Target, a type VI secretion system effector of the bacterial Hcp1 family: MALPPDPAGTGDMYLMVKGARTGVIKGESQDEGHKGEINVLSWSWGMAAKVSLGGGAATGKASIHDLKIVKRIDSASTALMAALRTNEPIQKAVLTLRKAGKTQLEFLKITIERGRVISLTIAGGDEQGGHGVVEHIAFSFNQISVEYTPQGKDGQGGGGMVFQDQFEDAQ

Starting minibinder: SPVLEVEIPEGEDIFEVVREKAVAYVRERLKELGLEHDEIEKLRIMMGQAPTGELVFNVEATLPGEPEPIRIRIKVLN

The two are predicted to dock like this:
Amino acid sequence: MALPPDPAGTGDMYLMVKGARTGVIKGESQDEGHKGEINVLSWSWGMAAKVSLGGGAATGKASIHDLKIVKRIDSASTALMAALRTNEPIQKAVLTLRKAGKTQLEFLKITIERGRVISLTIAGGDEQGGHGVVEHIAFSFNQISVEYTPQGKDGQGGGGMVFQDQFEDAQ
Amino acid sequence: SPVLEVEIPEGEDIFEVVREKAVAYVRERLKELGLEHDEIEKLRIMMGQAPTGELVFNVEATLPGEPEPIRIRIKVLN
């Protein structure tokens, strides 16, 4: 039985997750540079803030959203279920996006630290004649960095650009 | 929702570029509507990826007292 095709290019998005107790949670990626990582179907992340229209600047602290991942059920799924069930600290998770083509440029990397699996929803269903099980996972975190690497003129990656933010658990 | 396009200049923060583009659009839209506001109560920027692989930002700008946010999609040019 064939799984539905991945229109977002499963071979181009990978997630590494390291639990404090479990260690690296192994997925099923066969990619040379990301072997054993989790193949990702889609993701989202964002933030919100109040912004001044007069000065154009943010005028308050940003509200940082959770990192949301969509994947097919795989060998990582039960460890992620356990991490949610036991509230296991996620030391690090790294989402890597790579351009298709000759350069194989890893143009976006999102790293979260001091996180938790906070939501996991599984849905089964047939789409386009296959049987697939899709898993939606949300991670909270106290630290995030976003590294964007544009392609250079010679097809090599240019200098990286980093967004970072961190939150302290203060009482 | 309009789709705006942006290139990220070398050395620039991608979220700052997107925020500036969104704010500029909101200012123009408010002028067209004859509305005056001195702030966006909440500018929500959600990063994602188009099926073809491009970075896309879905932006919602909530203005005080307005029932509907201004929505913008910003596509990052390769």

All structures and binding effects here are computed, not measured.

## Mutant 1: Leu63→Ala

In simulations, Leu63→Ala is predicted to bind far less favorably than the starting design. This binder loop residue only grazes the target's Leu53, yet the mutant has no reliable bound pose. So slight a contact hardly explains that; the leucine may support the binder's own fold.

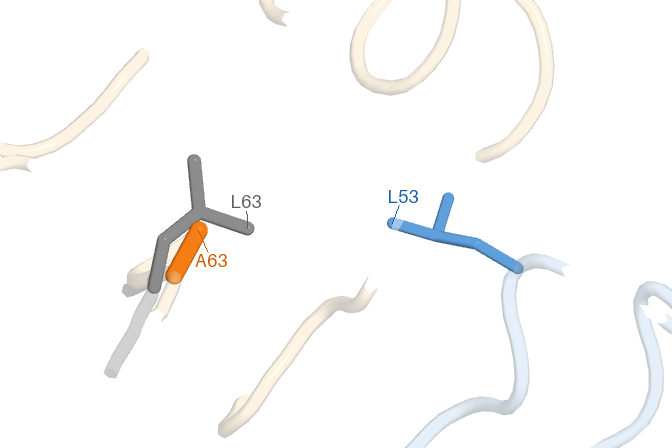
Leu63→Ala laid onto the earlier pose, with the old side chain gray, the new one orange and the target's Leu53 blue. Each close-up shows one of several predicted models, with close polar atoms joined by dashes; the text follows the consensus of the predictions, so the two can differ.

## Mutant 2: Ile45→Glu

Ile45→Glu sharply worsens predicted affinity. Ile45, in the binder's second strand, shares backbone hydrogen bonding with the target's Met47, and the mutant cannot be placed with confidence. Glutamate has the same backbone groups, so the likely trouble is a charged side chain that suits strands less well.

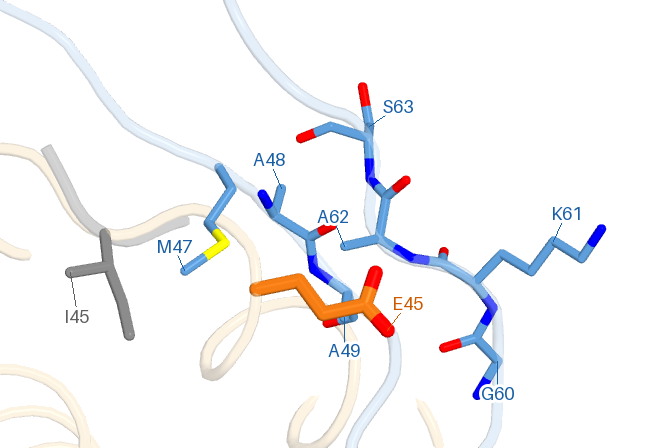
Ile45→Glu laid onto the earlier pose, near target Met47, Ala48 and Ala49.

## Mutant 3: Met46→Arg

The computed effect of Met46→Arg on binding is unfavorable. In the second strand, methionine lies against the target's Trp45, Gly46 and His65, whereas arginine reaches only Ser44. Binder Val26 gains target Leu53, but binder Met47 loses target Leu108. This largely uncharged patch probably prefers a nonpolar chain.

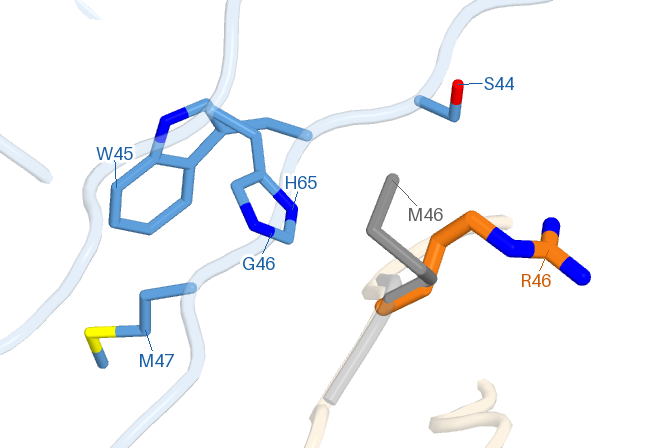
Met46→Arg with target Ser44, Trp45, Gly46 and His65.

## Mutant 4: Ile14→Tyr

With Ile14→Tyr, predicted binding suffers greatly. Isoleucine in the binder's first helix rests on target Tyr148. Tyrosine keeps that contact and adds Met161, while binder Val26 picks up target Leu53. These gains do not explain the result, though the larger ring may crowd the site.

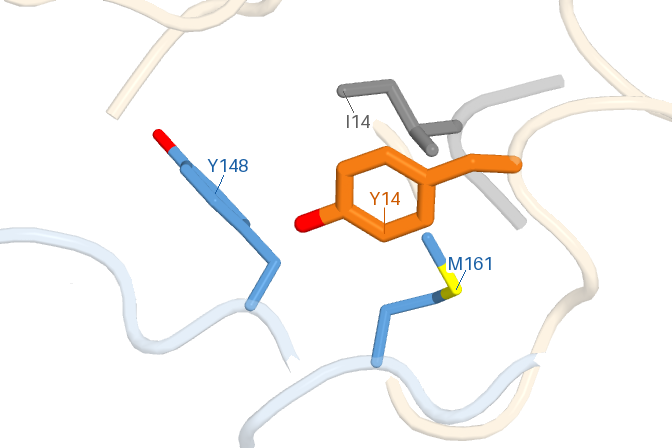
Ile14→Tyr with target Tyr148 and Met161.

## Mutant 5: Arg44→Ala

With Arg44→Ala, the binder is predicted to rank above the best design so far. Arginine in the second strand leans on target Ala48, while alanine only brushes Met47 and Ala48. Shedding a long, charged chain beside these nonpolar residues may let the strands meet more easily. The substitution is carried forward.

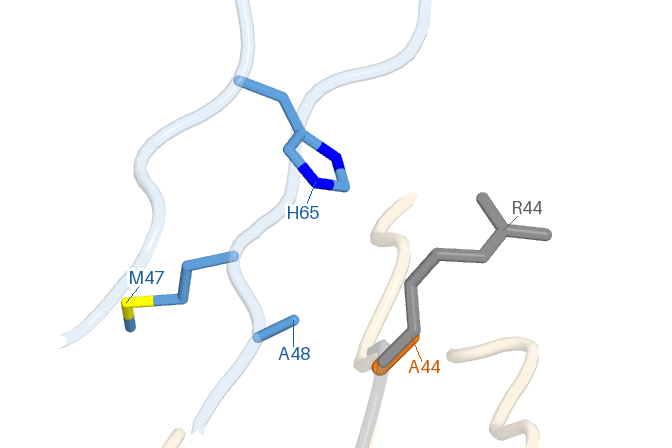
Arg44→Ala with target Met47, Ala48 and His65.

## Mutant 6: Leu30→Arg

The Leu30→Arg mutant is predicted to bind less favorably than the best design so far, which now carries Ala44. This first-helix position goes from skimming target Leu53 to pressing against it, and binder Gln49 loses its hydrogen bond to target Trp43. A longer side chain may fit poorly between the helix and the target's loop.

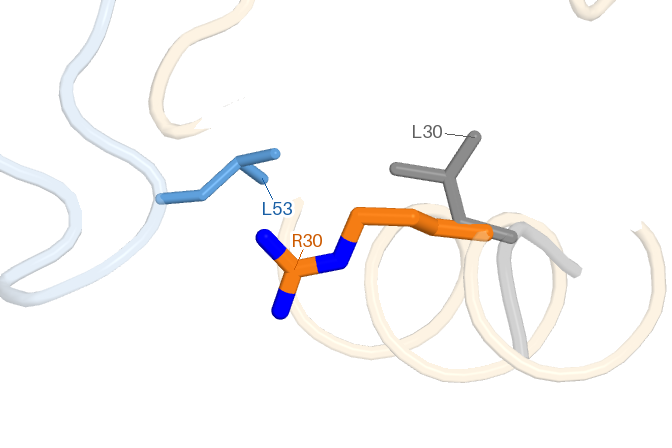
Leu30→Arg beside target Leu53.

## Mutant 7: Ile8→Leu

Predicted affinity is maintained with Ile8→Leu. In this binder loop, isoleucine touches target Tyr148 and Met161, and leucine keeps only Tyr148. Binder Gln49 also parts from target Leu97. Similar size and hydrophobicity seem sufficient here, but with no gain, Ile8 stays.

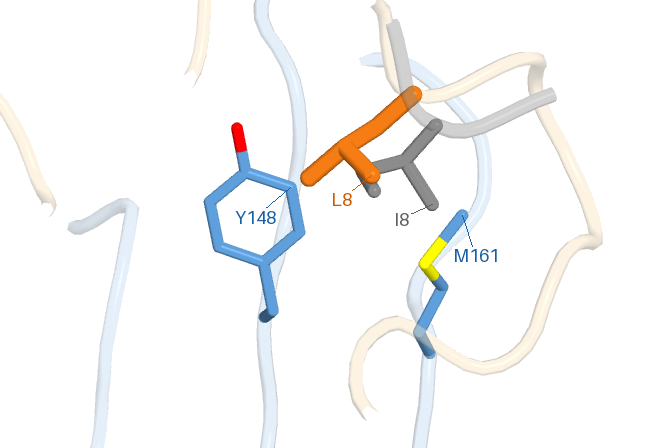
Ile8→Leu with target Tyr148 and Met161.

## Mutant 8: Leu30→Phe

Leu30→Phe has an unfavorable computed effect on binding. Like arginine, phenylalanine turns a glancing contact with target Leu53 into a firmer one. Since both a charged and an aromatic replacement fare worse, size or shape is a likelier cause than charge.

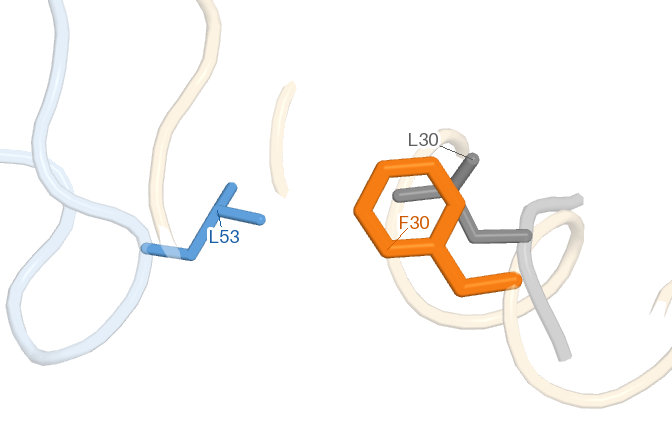
Leu30→Phe beside target Leu53.

## Mutant 9: Pro9→Ala + Phe15→Ile + Asn78→Leu

Modelled binding is essentially unaffected by Pro9→Ala + Phe15→Ile + Asn78→Leu. Loop position 9 stays at the fringe of target Met161. In the first helix, Ile15 keeps target Met47 and Phe163 but loses Trp45. Terminal Leu78 settles on target Tyr148, where asparagine had only brushed Lys99 and Gln151.

Binder Glu10, Leu55 and Val76 gain contacts, while Gln49 loses target Trp43 and Leu97. Gains and losses may cancel, but the individual effects cannot be separated. None of these substitutions is kept.

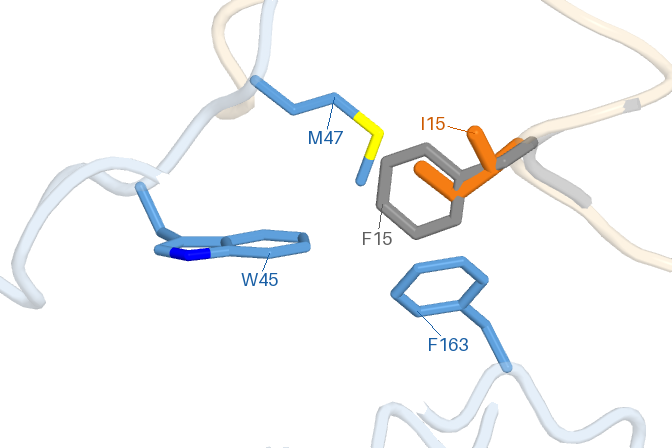
Phe15→Ile with target Trp45, Met47 and Phe163.

## Mutant 10: Met47→Arg

Met47→Arg puts the binder far below the best design so far in predicted binding. The binder's Met47 nestles among target Trp43, Trp45 and Leu108, and its backbone pairs with Trp45. With arginine, no dependable pose emerges, probably because burying a charge in this hydrophobic patch is costly.

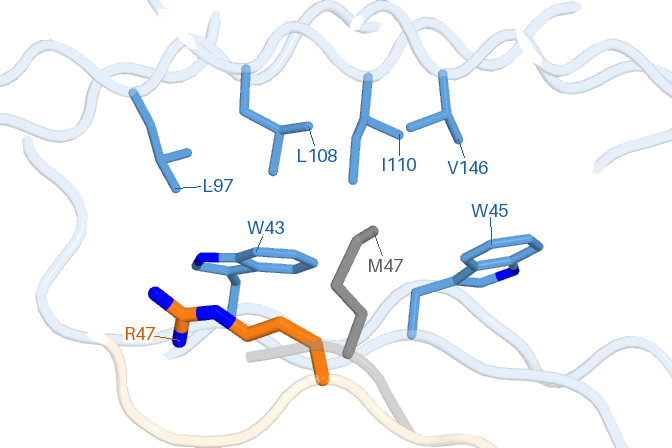
Met47→Arg among target Trp43, Trp45 and Leu108.

## Mutant 11: Gln49→Asn

In complex with the target, Gln49→Asn is predicted to bind more favorably than the best design so far. Glutamine, late in the second strand, hydrogen-bonds to target Thr10 and Trp43 and touches Leu97. Asparagine instead sits against Met13, Ser42 and Trp43 and hydrogen-bonds to the Trp43 backbone, while binder Ile8 lets go of target Met161. The shorter amide seems better placed to reach the target strand's edge. It is carried forward with Ala44.

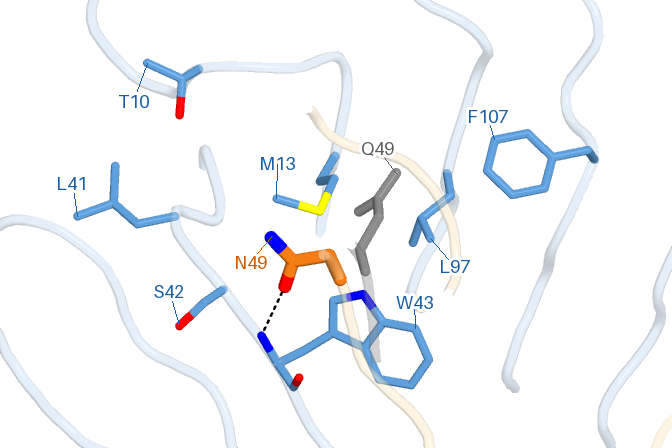
Gln49→Asn with target Thr10, Met13, Ser42, Trp43 and Leu97.

## Mutant 12: Ile40→Phe

Expected affinity falls steeply with Ile40→Phe. Both residues pair their backbone with target Val51 and touch Leu53, and phenylalanine adds packing against Val51. Target Leu53 gains binder Val23 but loses its packing with Arg27. The contacts do not clearly explain so large a drop; the ring may disturb the fit between the binder's second strand and first helix.

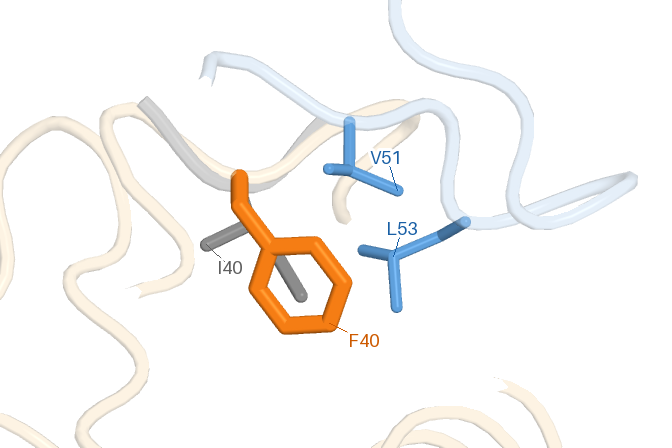
Ile40→Phe with target Val51 and Leu53.

## Mutant 13: Gly53→Ile

The predicted effect of Gly53→Ile is strongly unfavorable. The binder's Gly53 lies in a loop, just within reach of target Phe107, and the mutant yields no trustworthy pose. Glycine may allow a turn that a branched residue cannot make, or there may be no room for a side chain.

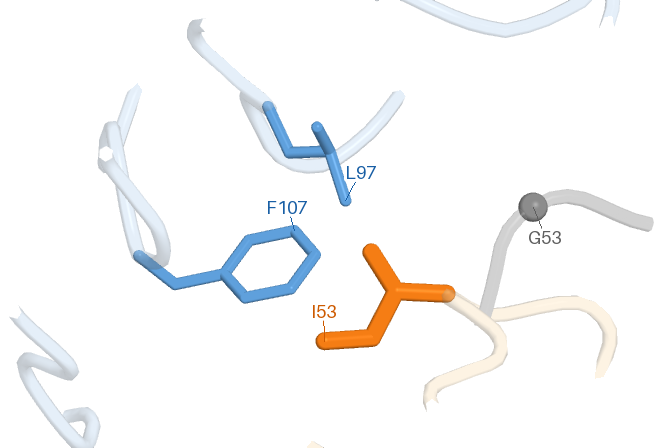
Gly53→Ile laid onto the earlier pose, near target Leu97 and Phe107.

## Mutant 14: His37→Tyr + Lys42→Leu + Pro51→Ala

With His37→Tyr + Lys42→Leu + Pro51→Ala, computed binding improves. Loop position 37 still only skims target Leu53. Loop position 51, previously without a steady contact, now brushes target Pro4, Pro7 and Thr10.

The larger change is in the second strand. Lys42 lay against target Ala48, but Leu42 takes over binder Leu43's backbone pairing with Ala49 and packing with Val51, and Leu43 moves to Ala48. The pairing thus slips by one residue. Binder Arg19 also gains target Val51, and Glu39 trades its salt bridge with target Lys50 for a hydrogen bond to Thr59. Leucine plausibly suits the nonpolar Val51, but no substitution can be credited alone. All three are carried forward.

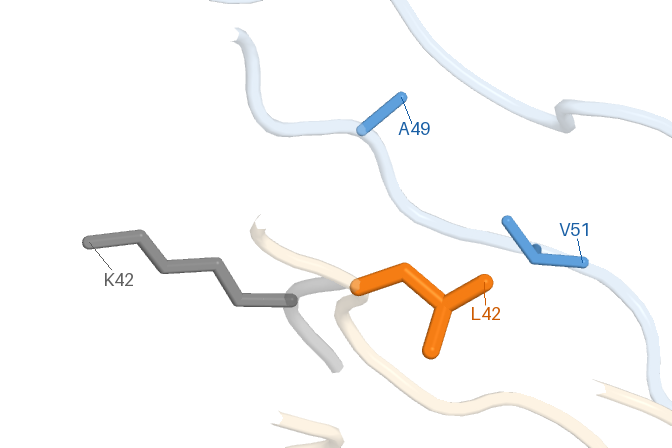
Lys42→Leu with target Ala49 and Val51, the old binder laid onto the new pose.

## Mutant 15: Pro9→Ile

Pro9→Ile likely ranks alongside the best design so far in predicted binding. Either residue makes only faint contact with target Pro150, so this loop position seems to contribute little. Proline stays.

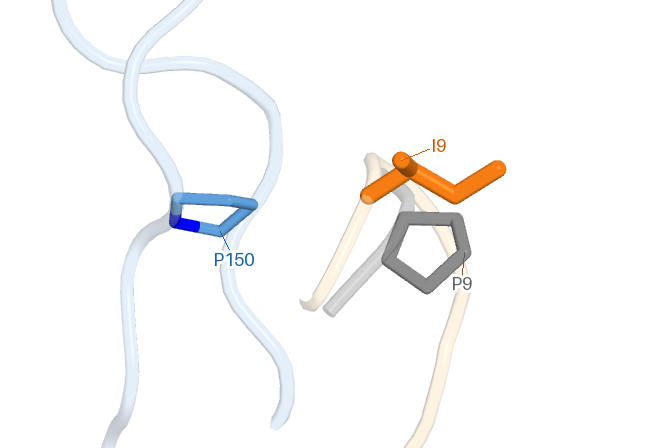
Pro9→Ile beside target Pro150.

## Mutant 16: Ile8→Lys + Glu10→Leu + Asn49→Asp

In simulations, Ile8→Lys + Glu10→Leu + Asn49→Asp is predicted to bind less favorably than the best design so far. Position 8 leaves target Tyr148 for Pro150, position 10 loses Gly158, and position 49 gives up Ser42 for a faint touch on Phe107. Backbone pairing also disappears between binder Gly48 and target Trp43, and between binder Ala50 and target Leu41. This fraying of the strand may account for the decline, though it cannot be assigned to one substitution.

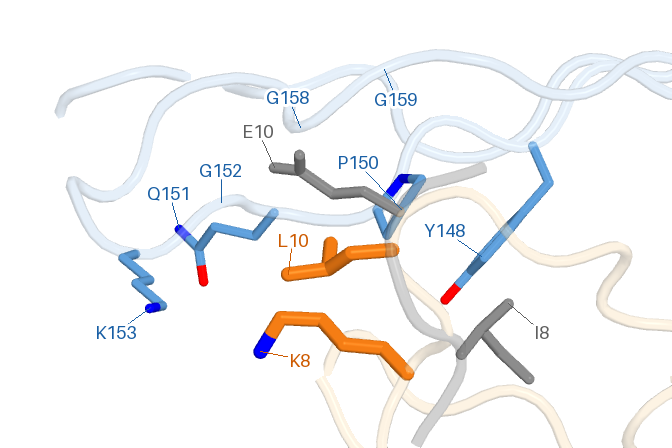
Ile8→Lys + Glu10→Leu with target Tyr148, Pro150 and Gly158.

## The final design

The best design overall is mutant 14, carrying His37→Tyr + Lys42→Leu + Arg44→Ala + Gln49→Asn + Pro51→Ala. It is predicted to bind far better than the start, with a confidently modelled interface.

Final sequence: SPVLEVEIPEGEDIFEVVREKAVAYVRERLKELGLEYDEIELLAIMMGNAATGELVFNVEATLPGEPEPIRIRIKVLN

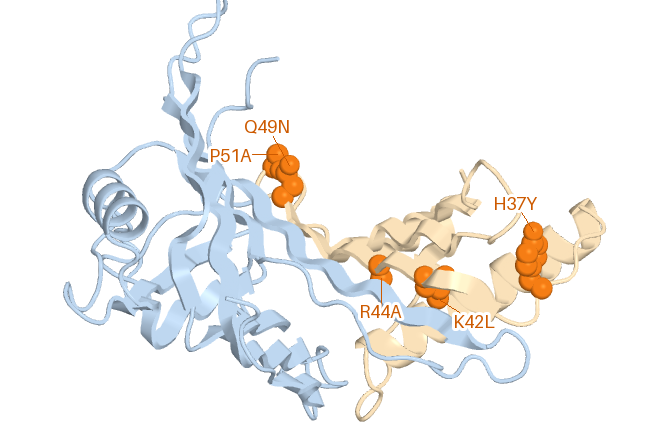
The final complex, with the target pale blue, the binder pale orange and the side chains that differ from the start as orange spheres.

## What the target wants

The predictions favor a binder that lays a strand along the target from Leu41 to Leu53. In the final model, binder Asp38, Ile40, Leu42, Ala44, Met46, Gly48 and Ala50 pair their backbones with target Leu53, Val51, Ala49, Met47, Trp45, Trp43 and Leu41, respectively. Favored side chains are aliphatic at 40 and 42, small at 44, nonpolar from 45 to 47, and a short, neutral amide at 49. Positions 44 to 47 and 49 were tested singly before the pairing slipped; binder Met46 now covers target Trp43 and Trp45, while Met47 faces Ser44.

Beside the strand, the models place hydrophobic binder residues on hydrophobic target surface: Ile8, Ile14 and Leu55 on Tyr148, and Phe15 on Trp45, Met47, Val146 and Phe163. Binder Arg19 and Arg27 hydrogen-bond to the backbone of the target loop from Leu53 to Gly56. Binder position 9 appears tolerant, and 8 accepts leucine.

The predictions argue against charge at binder positions 45 to 47, extra bulk at 14, 30, 40 or 53, and trimming Leu63. More contact alone is no guide, since several larger side chains touch more of the target yet are predicted to bind worse.